Nanobody design review: a bacterial DUF4258 domain-containing protein

A tyrosine in a loop is the most distinctive residue of this site on the target, a bacterial DUF4258 domain-containing protein. It offers a ring to lean on and a hydroxyl to hydrogen bond with, between hydrophobic helix residues and a strand that begins with charged ones.

Target sequence: MIDGEGKVKEIRFSNHALLKFKVLEAHGIIINEEFVKNTILYPDRIEKGYKGRIIAQKHLDNEHVIRVIYEEFPDCIIVITFYPGRRDRYEKD

Starting nanobody, 122 residues: EVQLVESGGGLVQPGRSLTLSCAASGFTFSSYGMGWYRQAPGKQRELVALIGHLRRDYADSVKGRFTISRDNAKNSIYLQMNSLRPEDTALYYCAKIGRYDPRSGEYIADYWGQGTQVTVSS

Modelled complex:
Amino acid sequence: MIDGEGKVKEIRFSNHALLKFKVLEAHGIIINEEFVKNTILYPDRIEKGYKGRIIAQKHLDNEHVIRVIYEEFPDCIIVITFYPGRRDRYEKD
Amino acid sequence: EVQLVESGGGLVQPGRSLTLSCAASGFTFSSYGMGWYRQAPGKQRELVALIGHLRRDYADSVKGRFTISRDNAKNSIYLQMNSLRPEDTALYYCAKIGRYDPRSGEYIADYWGQGTQVTVSS
């Protein structure tokens, strides 16, 4: 996605990713669509995932991060899933 | 240990061009955003250009004149500075971006280089 002089790719959510919002809310974790999109657009860290997927990561708080798994296509980005995790598990540079 | 080493600064006349380079080590380079910042005497350090996986961002004062790029194989970023002006005179710093602060809308660098001086003068 390019901001400023390029087109912004549409970010879409898979059915599984949409369900994750409700599952996390039931566990007291409120993460909305805008936060997930901002994690993709403005990640703190990225990694290569399985089958060419990309994992974007962003701090939720001092001890936790969100990890967003997505696929990048010429015209769009599809969020496959996302999940919170412990910061010290995933920030081992 | 994270190290960021800038090069390419110098004294040039207005209207000329320079290319800055920054070599990075000590971290997984391709995983993080990188940026160029600058600080003129008596002014606060400001973002000039940022490059991430999906985004390139520029300060309004340099759009159309400066271009940031990266080479993940060489662990390097570059700043191509065209049509230089006296107000571009500053110490230019390479930075590793640690996080984006949604409250301020700002990128927060966690490591900085020592800087390379750019002076644009007749």
């Amino acid at each position: 996605m390019i901001d400023g002089e390029g087109k912004v790719k549409e970010i879409r959510f898979s059915n599984h990713a949409l369900l994750k919002f409700k599952v996390l809310e039931a566990h007291g974790i409120i993460i909305n669509e805008e936060f997930v999109k901002n994690t993709i657009l403005y990640p703190d860290r990225i990694e290569k995932g399985y089958k060419g997927r990309i994992i974007a990561q962003k701090h939720l708080d001092n001890e936790h991060v969100i990890r967003v798994i997505y696929e990048e296509f010429p015209d769009c980005i599809i969020v496959i899933t996302f999940y919170p995790g412990r910061r010290d598990r995933y920030e081992k540079d | 240990e994270v190290q960021l080493v800038e090069s390419g600064g110098g004294l040039v006349q207005p209207g000329r061009s320079l290319t800055l380079s920054c070599a990075a080590s000590g971290f997984t380079f391709s995983s993080y955003g990188m940026g160029w910042y600058r600080q003129a005497p008596g002014k606060q350090r400001e973002l000039v250009a940022l490059i991430g996986h999906l985004r390139r961002d520029y300060a309004d004062s340099v759009k159309g004149r400066f271009t940031i790029s990266r080479d993940n194989a060489k662990n390097s970023i570059y700043l191509q500075m065209n049509s230089l002006r006296p107000e571009d005179t500053a110490l230019y710093y390479c930075a590793k971006i640690g996080r984006y602060d949604p409250r301020s809308g700002e990128y927060i660098a966690d490591y900085w280089g020592q800087g390379t001086q750019v002076t644009v003068s007749s």

Every structure and outcome here is computed, so each verdict rests on a prediction and none on an assay. Residues are numbered sequentially along each chain, not by an antibody scheme.

The starting design is the first lead. In its CDR1, Ser31 pairs backbones with target Ile46, Tyr32 engages target Arg45 and Asp93, and Thr28 also bonds to Asp93. In CDR2, His53, Leu54 and Arg55 lie against a largely hydrophobic patch. Arg55 meets the loop tyrosine, target Tyr42, as do Tyr100 and Tyr107 of CDR3.

Step 1, p.Ser31Asn + p.Gly52Arg + p.Tyr107Thr, is predicted to preserve the affinity of the current lead. Binder Asn31 keeps the backbone pairing and bonds to target Asp93, which binder Thr28 releases. Target Tyr42 loses the ring at binder position 107 but gains Arg52. These trades may cancel, and the changes are not kept.

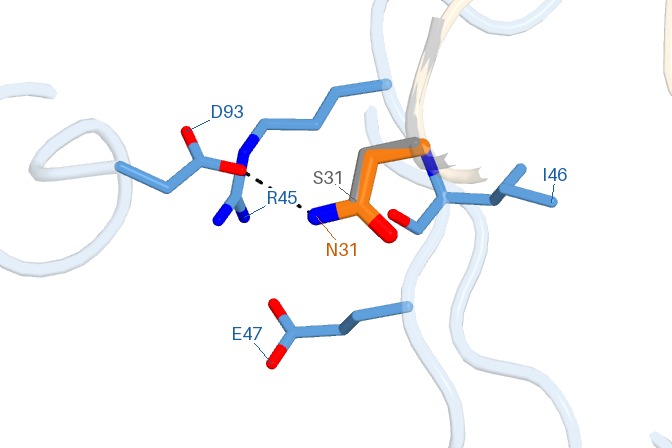
The p.Ser31Asn change, old side chain in gray and new in orange, with target Arg45, Ile46, Glu47 and Asp93 in blue. Throughout, dashed lines are the polar contacts of just the one model drawn; the text follows the consensus of the predictions, so the two can differ.

With p.Arg55Met in step 2, the binder is expected to bind far less readily. The arginine lies against target Met1, Leu41 and Tyr42 and hydrogen bonds to Tyr42. Methionine cannot replace that bond, which may matter in these surroundings, but the variant has no reliable placement to inspect.

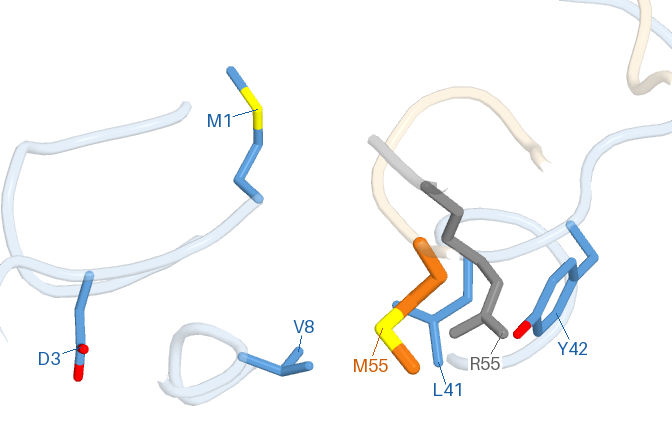
The p.Arg55Met change beside target Met1, Val8, Leu41 and Tyr42.

If p.Arg55His + p.Arg99Ser is applied, as in step 3, predicted binding goes down sharply. Both replacements are shorter and may fail to reach the arginines' target partners, including Tyr42 for position 55 and Asp44 for position 99. The complex is uncertain, and the two effects cannot be separated.

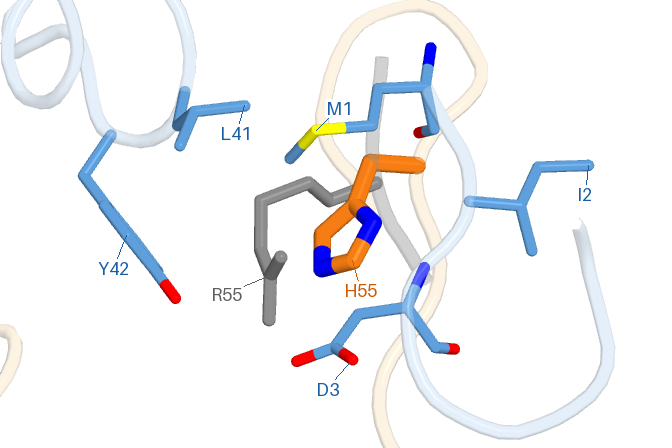
The p.Arg55His change overlaid on the earlier pose, near target Met1, Leu41 and Tyr42.

For step 4, p.Thr28Tyr + p.Leu54Val + p.Tyr100Glu, the model expects binding to fall steeply. The original residues touch target Asp93, Ile40 and Tyr42 respectively, and no dependable arrangement replaces them. Glutamate near target Asp44 could be repelled, though any of the changes may contribute.

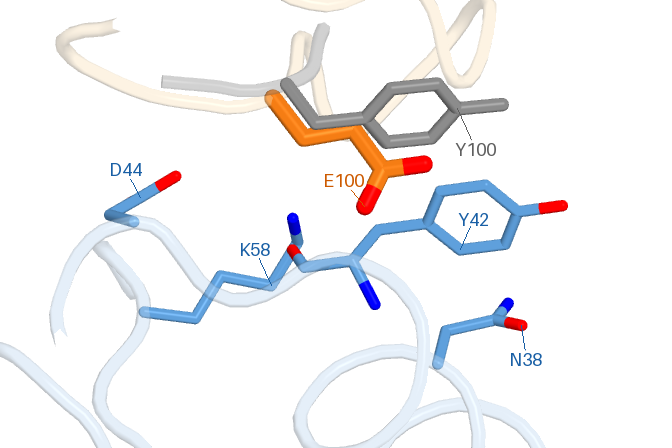
The p.Tyr100Glu change overlaid on the earlier pose, near target Tyr42, Asp44 and Lys58.

Computationally, the binder carrying p.His53Leu in step 5 compares very unfavorably with the current lead. His53 rests on target Ile46 and hydrogen bonds to target Glu72. The variant's contacts are unresolved, but leucine offers only hydrophobic surface, suggesting that the glutamate needs a polar partner.

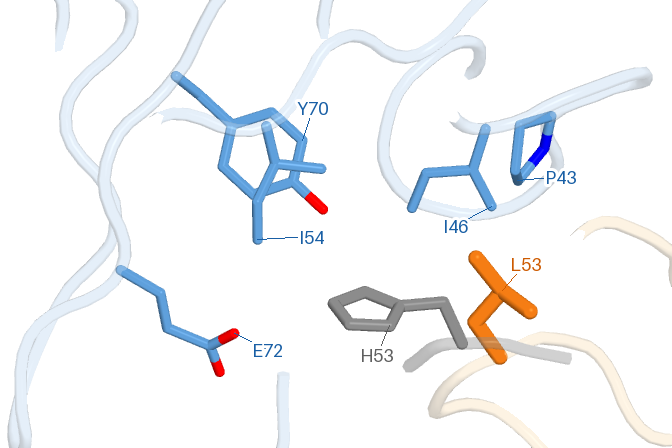
The p.His53Leu change among target Ile46, Ile54, Tyr70 and Glu72.

Step 6, p.Ser104Gly, is predicted to leave affinity about the same. Neither residue makes lasting contact from this CDR3 position, although elsewhere binder Ser31 stops leaning on target Arg45. The starting design remains the current lead.

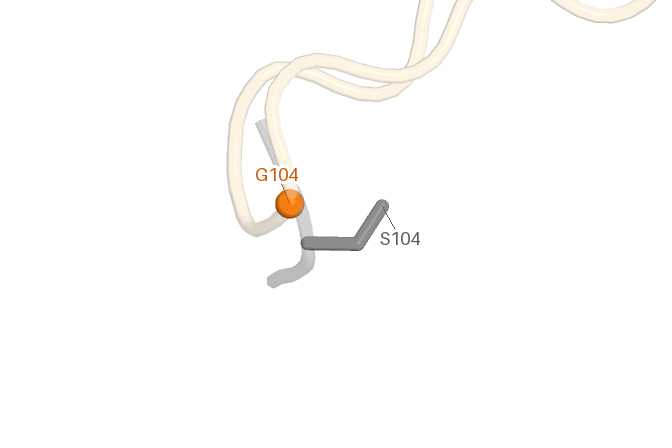
The p.Ser104Gly change, with no target residue close enough to draw.

Given p.Leu54Phe + p.Arg99Lys + p.Tyr107Gly in step 7, the modelled binder engages much less readily and cannot be placed with confidence. Phenylalanine may crowd the leucine's spot on target Ile40, lysine alters the group facing target Asp44, and glycine removes a ring from target Tyr42. No single cause is isolated.

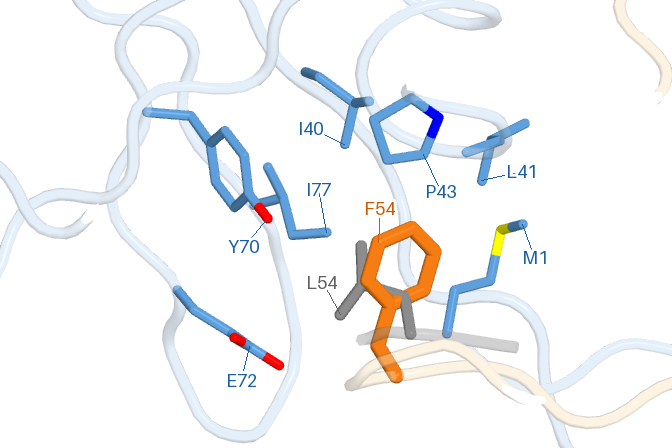
The p.Leu54Phe change overlaid on the earlier pose, near target Ile40, Leu41, Tyr70 and Ile77.

When step 8 applies p.Arg55Ala, predicted binding goes far down. No trustworthy complex emerges, and a methyl group presumably replaces neither the arginine's reach across target Met1 and Leu41 nor its bond to target Tyr42.

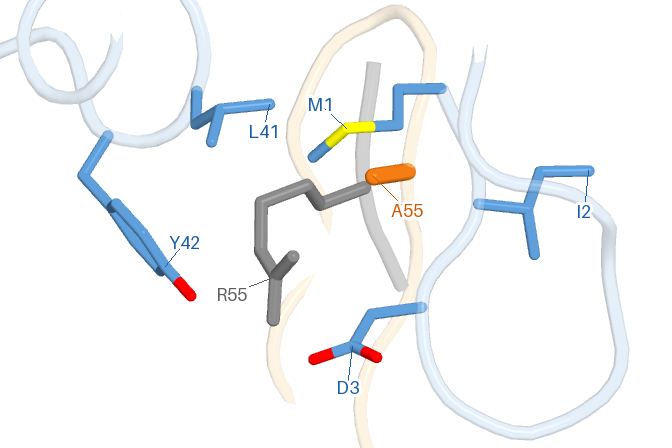
The p.Arg55Ala change overlaid on the earlier pose, near target Met1, Leu41 and Tyr42.

For p.Ser31Trp in step 9, binding is expected to fall. The small serine sits against target Arg45 and bonds to the backbone of target Ile46. A bulky indole may obstruct this close approach, though its placement is uncertain.

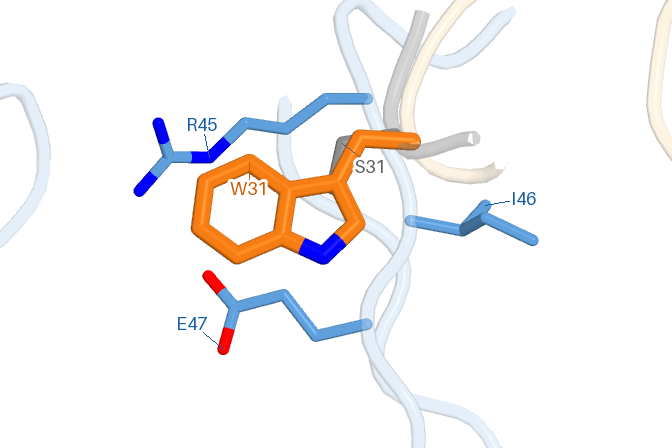
The p.Ser31Trp change beside target Arg45, Ile46 and Glu47.

In step 10, p.Tyr32Asn + p.Arg99Thr + p.Tyr100Phe gives computed binding far below that of the current lead, with no settled geometry. Shortening binder Tyr32 could forfeit target Arg45 and Asp93, and shortening Arg99 could forfeit target Asp44. Position 100 keeps its ring, and its share of the loss is unknown.

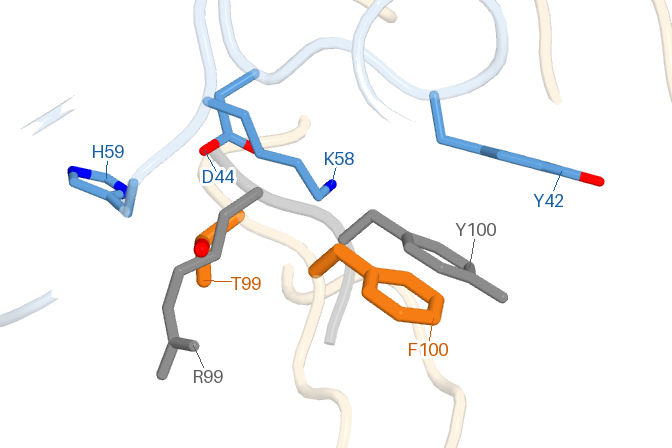
The p.Arg99Thr + p.Tyr100Phe changes overlaid on the earlier pose, near target Tyr42, Asp44, Lys58 and His59.

Step 11, p.Ser31Gly + p.Arg55Leu + p.Asp57Arg, is predicted to reduce affinity greatly. It removes side chains that bond to the target's Ile46 backbone and Tyr42, and reverses a charge at a position without stable contact. The lost bonds are plausible causes, but the structure is too uncertain to tell.

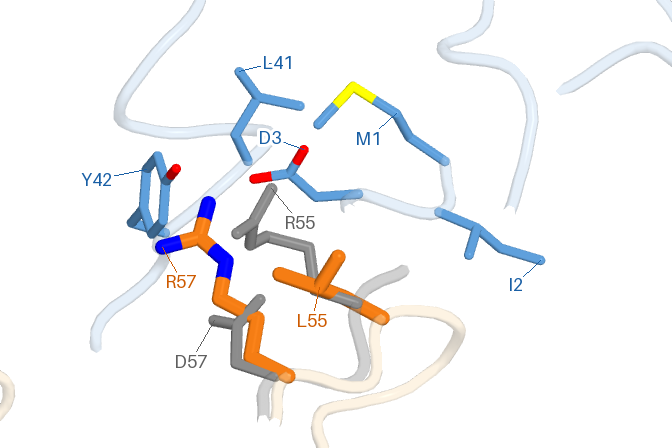
The p.Arg55Leu + p.Asp57Arg changes overlaid on the earlier pose, near target Asp3, Leu41 and Tyr42.

With p.Ser31Ile + p.Tyr32Phe + p.Arg56Tyr in step 12, the binder is expected to bind far less readily, and its position is unresolved. CDR1 loses hydroxyls where it bonds to target Ile46, Arg45 and Asp93. Binder Arg56 only grazes target Asp3, but its replacement may also count.

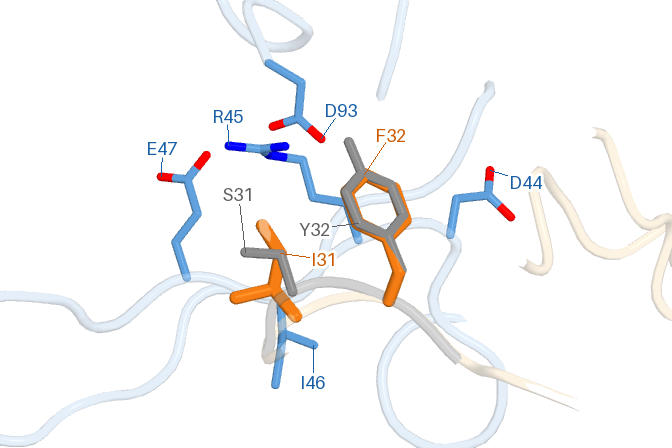
The p.Ser31Ile + p.Tyr32Phe changes overlaid on the earlier pose, near target Arg45, Ile46 and Asp93.

If p.Gly52Thr + p.Arg55Met + p.Tyr107Arg is applied, as in step 13, predicted binding goes up, and this becomes the current lead. Where glycine had no stable contact, Thr52 bonds to the backbone of target Leu41 and touches target Tyr42. Met55 covers both residues, and Arg107 maintains contact with Tyr42. Binder Leu50 and Asp57 now reach that tyrosine too, Asp57 by a hydrogen bond, while binder Leu54 adds contact with Leu41.

The same methionine fares badly alone in step 2, so its companions make the difference. One reading is that the new polar contacts relieve position 55 of hydrogen bonding, leaving a hydrophobic role that methionine suits.

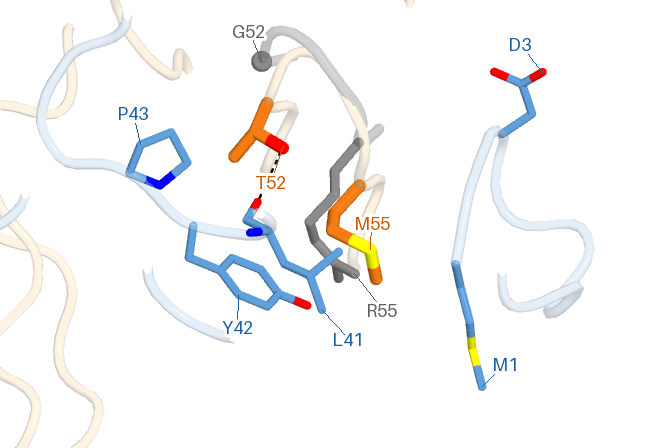
The p.Gly52Thr + p.Arg55Met changes beside target Leu41, Tyr42 and Pro43.

For step 14, p.Tyr32Pro + p.Thr52Ser, the model expects a steep fall in binding and finds no convincing complex. Proline removes the ring lying on target Arg45 and Asp93 and may distort CDR1. Serine keeps a hydroxyl for target Leu41 but lacks the methyl that may help cover Tyr42.

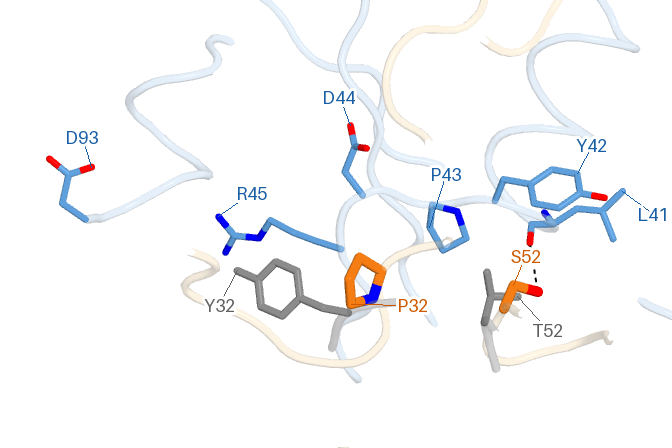
The p.Tyr32Pro + p.Thr52Ser changes with target Leu41, Tyr42, Arg45 and Asp93.

Computationally, p.Tyr100Phe + p.Asp101Ser in step 15 binds more favorably than the current lead and replaces it. Binder Tyr100, by now resting on target Lys58, gives way to a ring on target Tyr42 and Pro43, with the backbone bond to target Asp44 intact. Ser101 brushes target Lys58 and His59, where aspartate made no lasting contact. Binder His53 gains target Ile54, and Thr28 loses its bond to target Asp93. Dropping the hydroxyl may let the ring settle on a less polar surface, although either change could drive the gain.

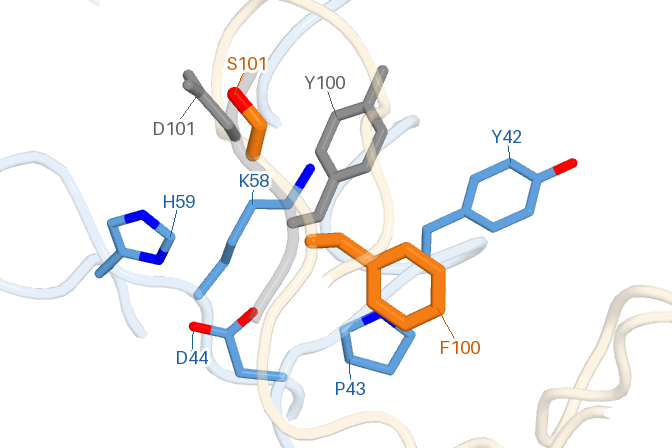
The p.Tyr100Phe + p.Asp101Ser changes with target Tyr42, Pro43, Asp44, Lys58 and His59.

Step 16, p.Tyr58Ser, is predicted to reduce affinity. The binder's tyrosine has no steady partner at this stage and the serine only skims target Glu5, so the contacts do not explain the loss.

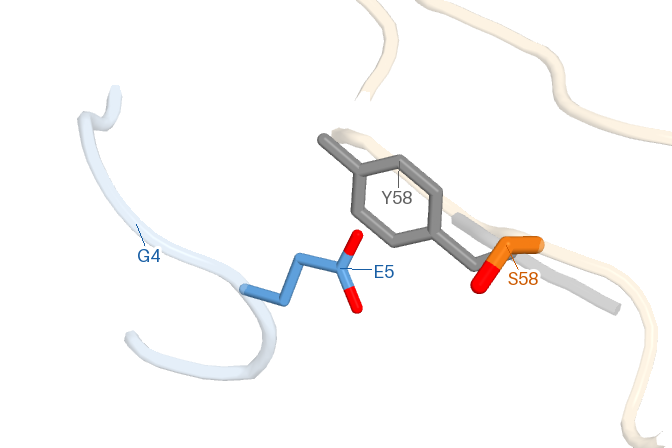
The p.Tyr58Ser change near target Gly4 and Glu5.

With p.Phe100Ser in step 17, the modelled binder engages less readily. Serine keeps the backbone bond and adds hydrogen bonds to target Asp44 and Lys58, but gives up the ring's contact with target Tyr42 and Pro43. Binder Arg99 and Pro102 also leave target Asp44 and Phe35, respectively. Hydrophobic cover seems worth more here than extra bonds, even with binder Thr28 and Arg107 regaining their partners.

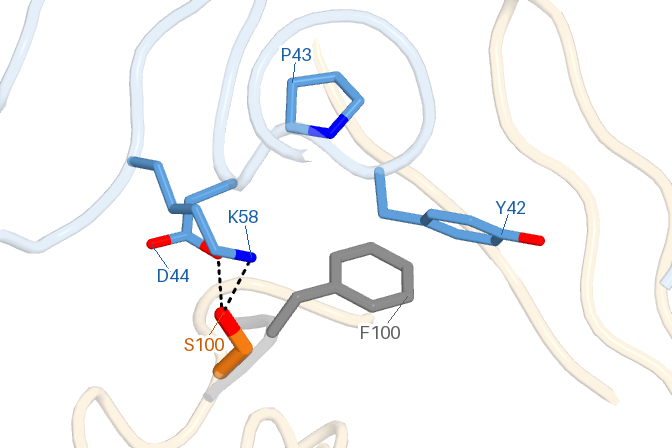
The p.Phe100Ser change among target Tyr42, Pro43, Asp44 and Lys58.

When step 18 applies p.Ser104Gly, predicted binding goes up, and the change is carried forward. Gly104 lightly touches target Asn38, Tyr42 and Lys58, where serine held no contact, and the backbones of binder Ser101 and Arg103 gain bonds to target Lys58 and Asn38, respectively. Glycine's flexibility may let CDR3 settle closer. Its neutral result in step 6 suggests that this depends on the changes adopted since.

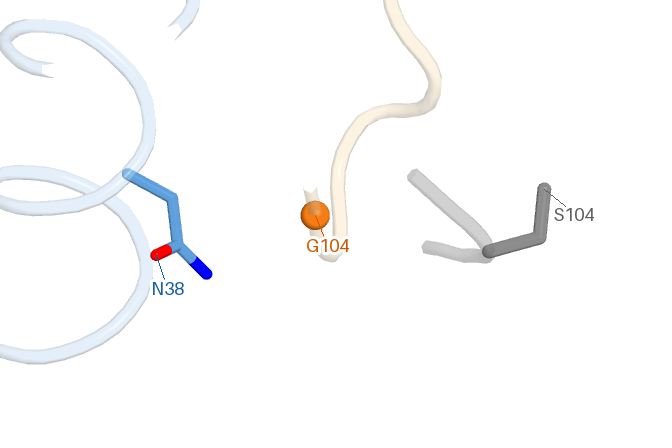
The p.Ser104Gly change near target Asn38, with the old binder overlaid on the new pose.

For p.Arg56Asn in step 19, binding is expected to fall far, and the current lead stands. Arginine merely grazes target Ile2 and Asp3, and asparagine only Ile2, so the effect looks indirect. Binder Thr52 loses its bond to target Leu41, and Leu50 leaves target Tyr42. Binder His53 trades target Ile54 for Pro43 and Tyr70, while Met55 picks up target Ile2. Arg56 may help hold CDR2 in position.

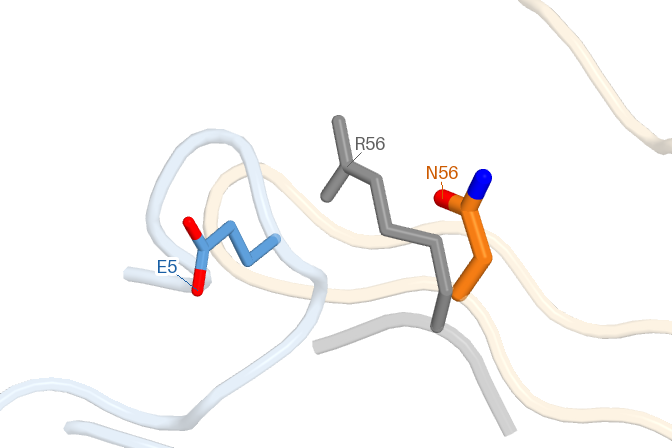
The p.Arg56Asn change near target Glu5.

The best design is the lead from step 18, carrying p.Gly52Thr + p.Arg55Met + p.Tyr100Phe + p.Asp101Ser + p.Ser104Gly + p.Tyr107Arg. It is predicted to bind far better than the start, with a confidently modelled interface.

Final sequence: EVQLVESGGGLVQPGRSLTLSCAASGFTFSSYGMGWYRQAPGKQRELVALITHLMRDYADSVKGRFTISRDNAKNSIYLQMNSLRPEDTALYYCAKIGRFSPRGGERIADYWGQGTQVTVSS

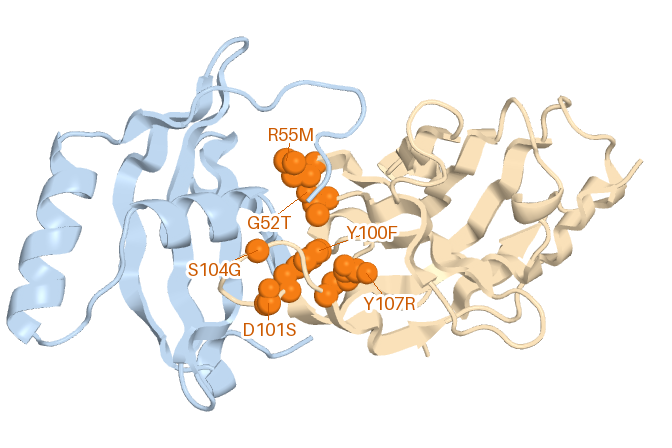
The whole final complex, target in pale blue and binder in pale orange, with side chains that differ from the start as orange spheres.

The predictions favor a binder that surrounds target Tyr42, with hydrophobic contact from Leu50, Met55 and Phe100 and a hydrogen bond from Asp57. Beside these, binder Thr52 offers a hydroxyl to the backbone of target Leu41, Leu54 covers target Ile40, Leu41 and Ile77, and His53 combines a ring against target Ile46 and Ile54 with a bond to Glu72. Methionine at position 55 is favored only in designs that also carry Thr52 and Arg107, although Arg107 ends without a steady contact. In the starting background, arginine is preferred there.

On the flanks, the predictions favor a small polar residue at binder position 31 for pairing with target Ile46, and keeping Tyr32 against target Arg45 and Asp93, though that tyrosine is never changed alone. CDR3 does best with a hydrophobic ring at 100 and glycine at 104, its backbone bonding to target Asn38, Asp44 and Lys58. They argue against great bulk at 31, leucine at 53, alanine at 55 and serine at 100. They also favor keeping binder Arg56 and Tyr58, whose replacement lowers predicted binding despite their sparse contacts.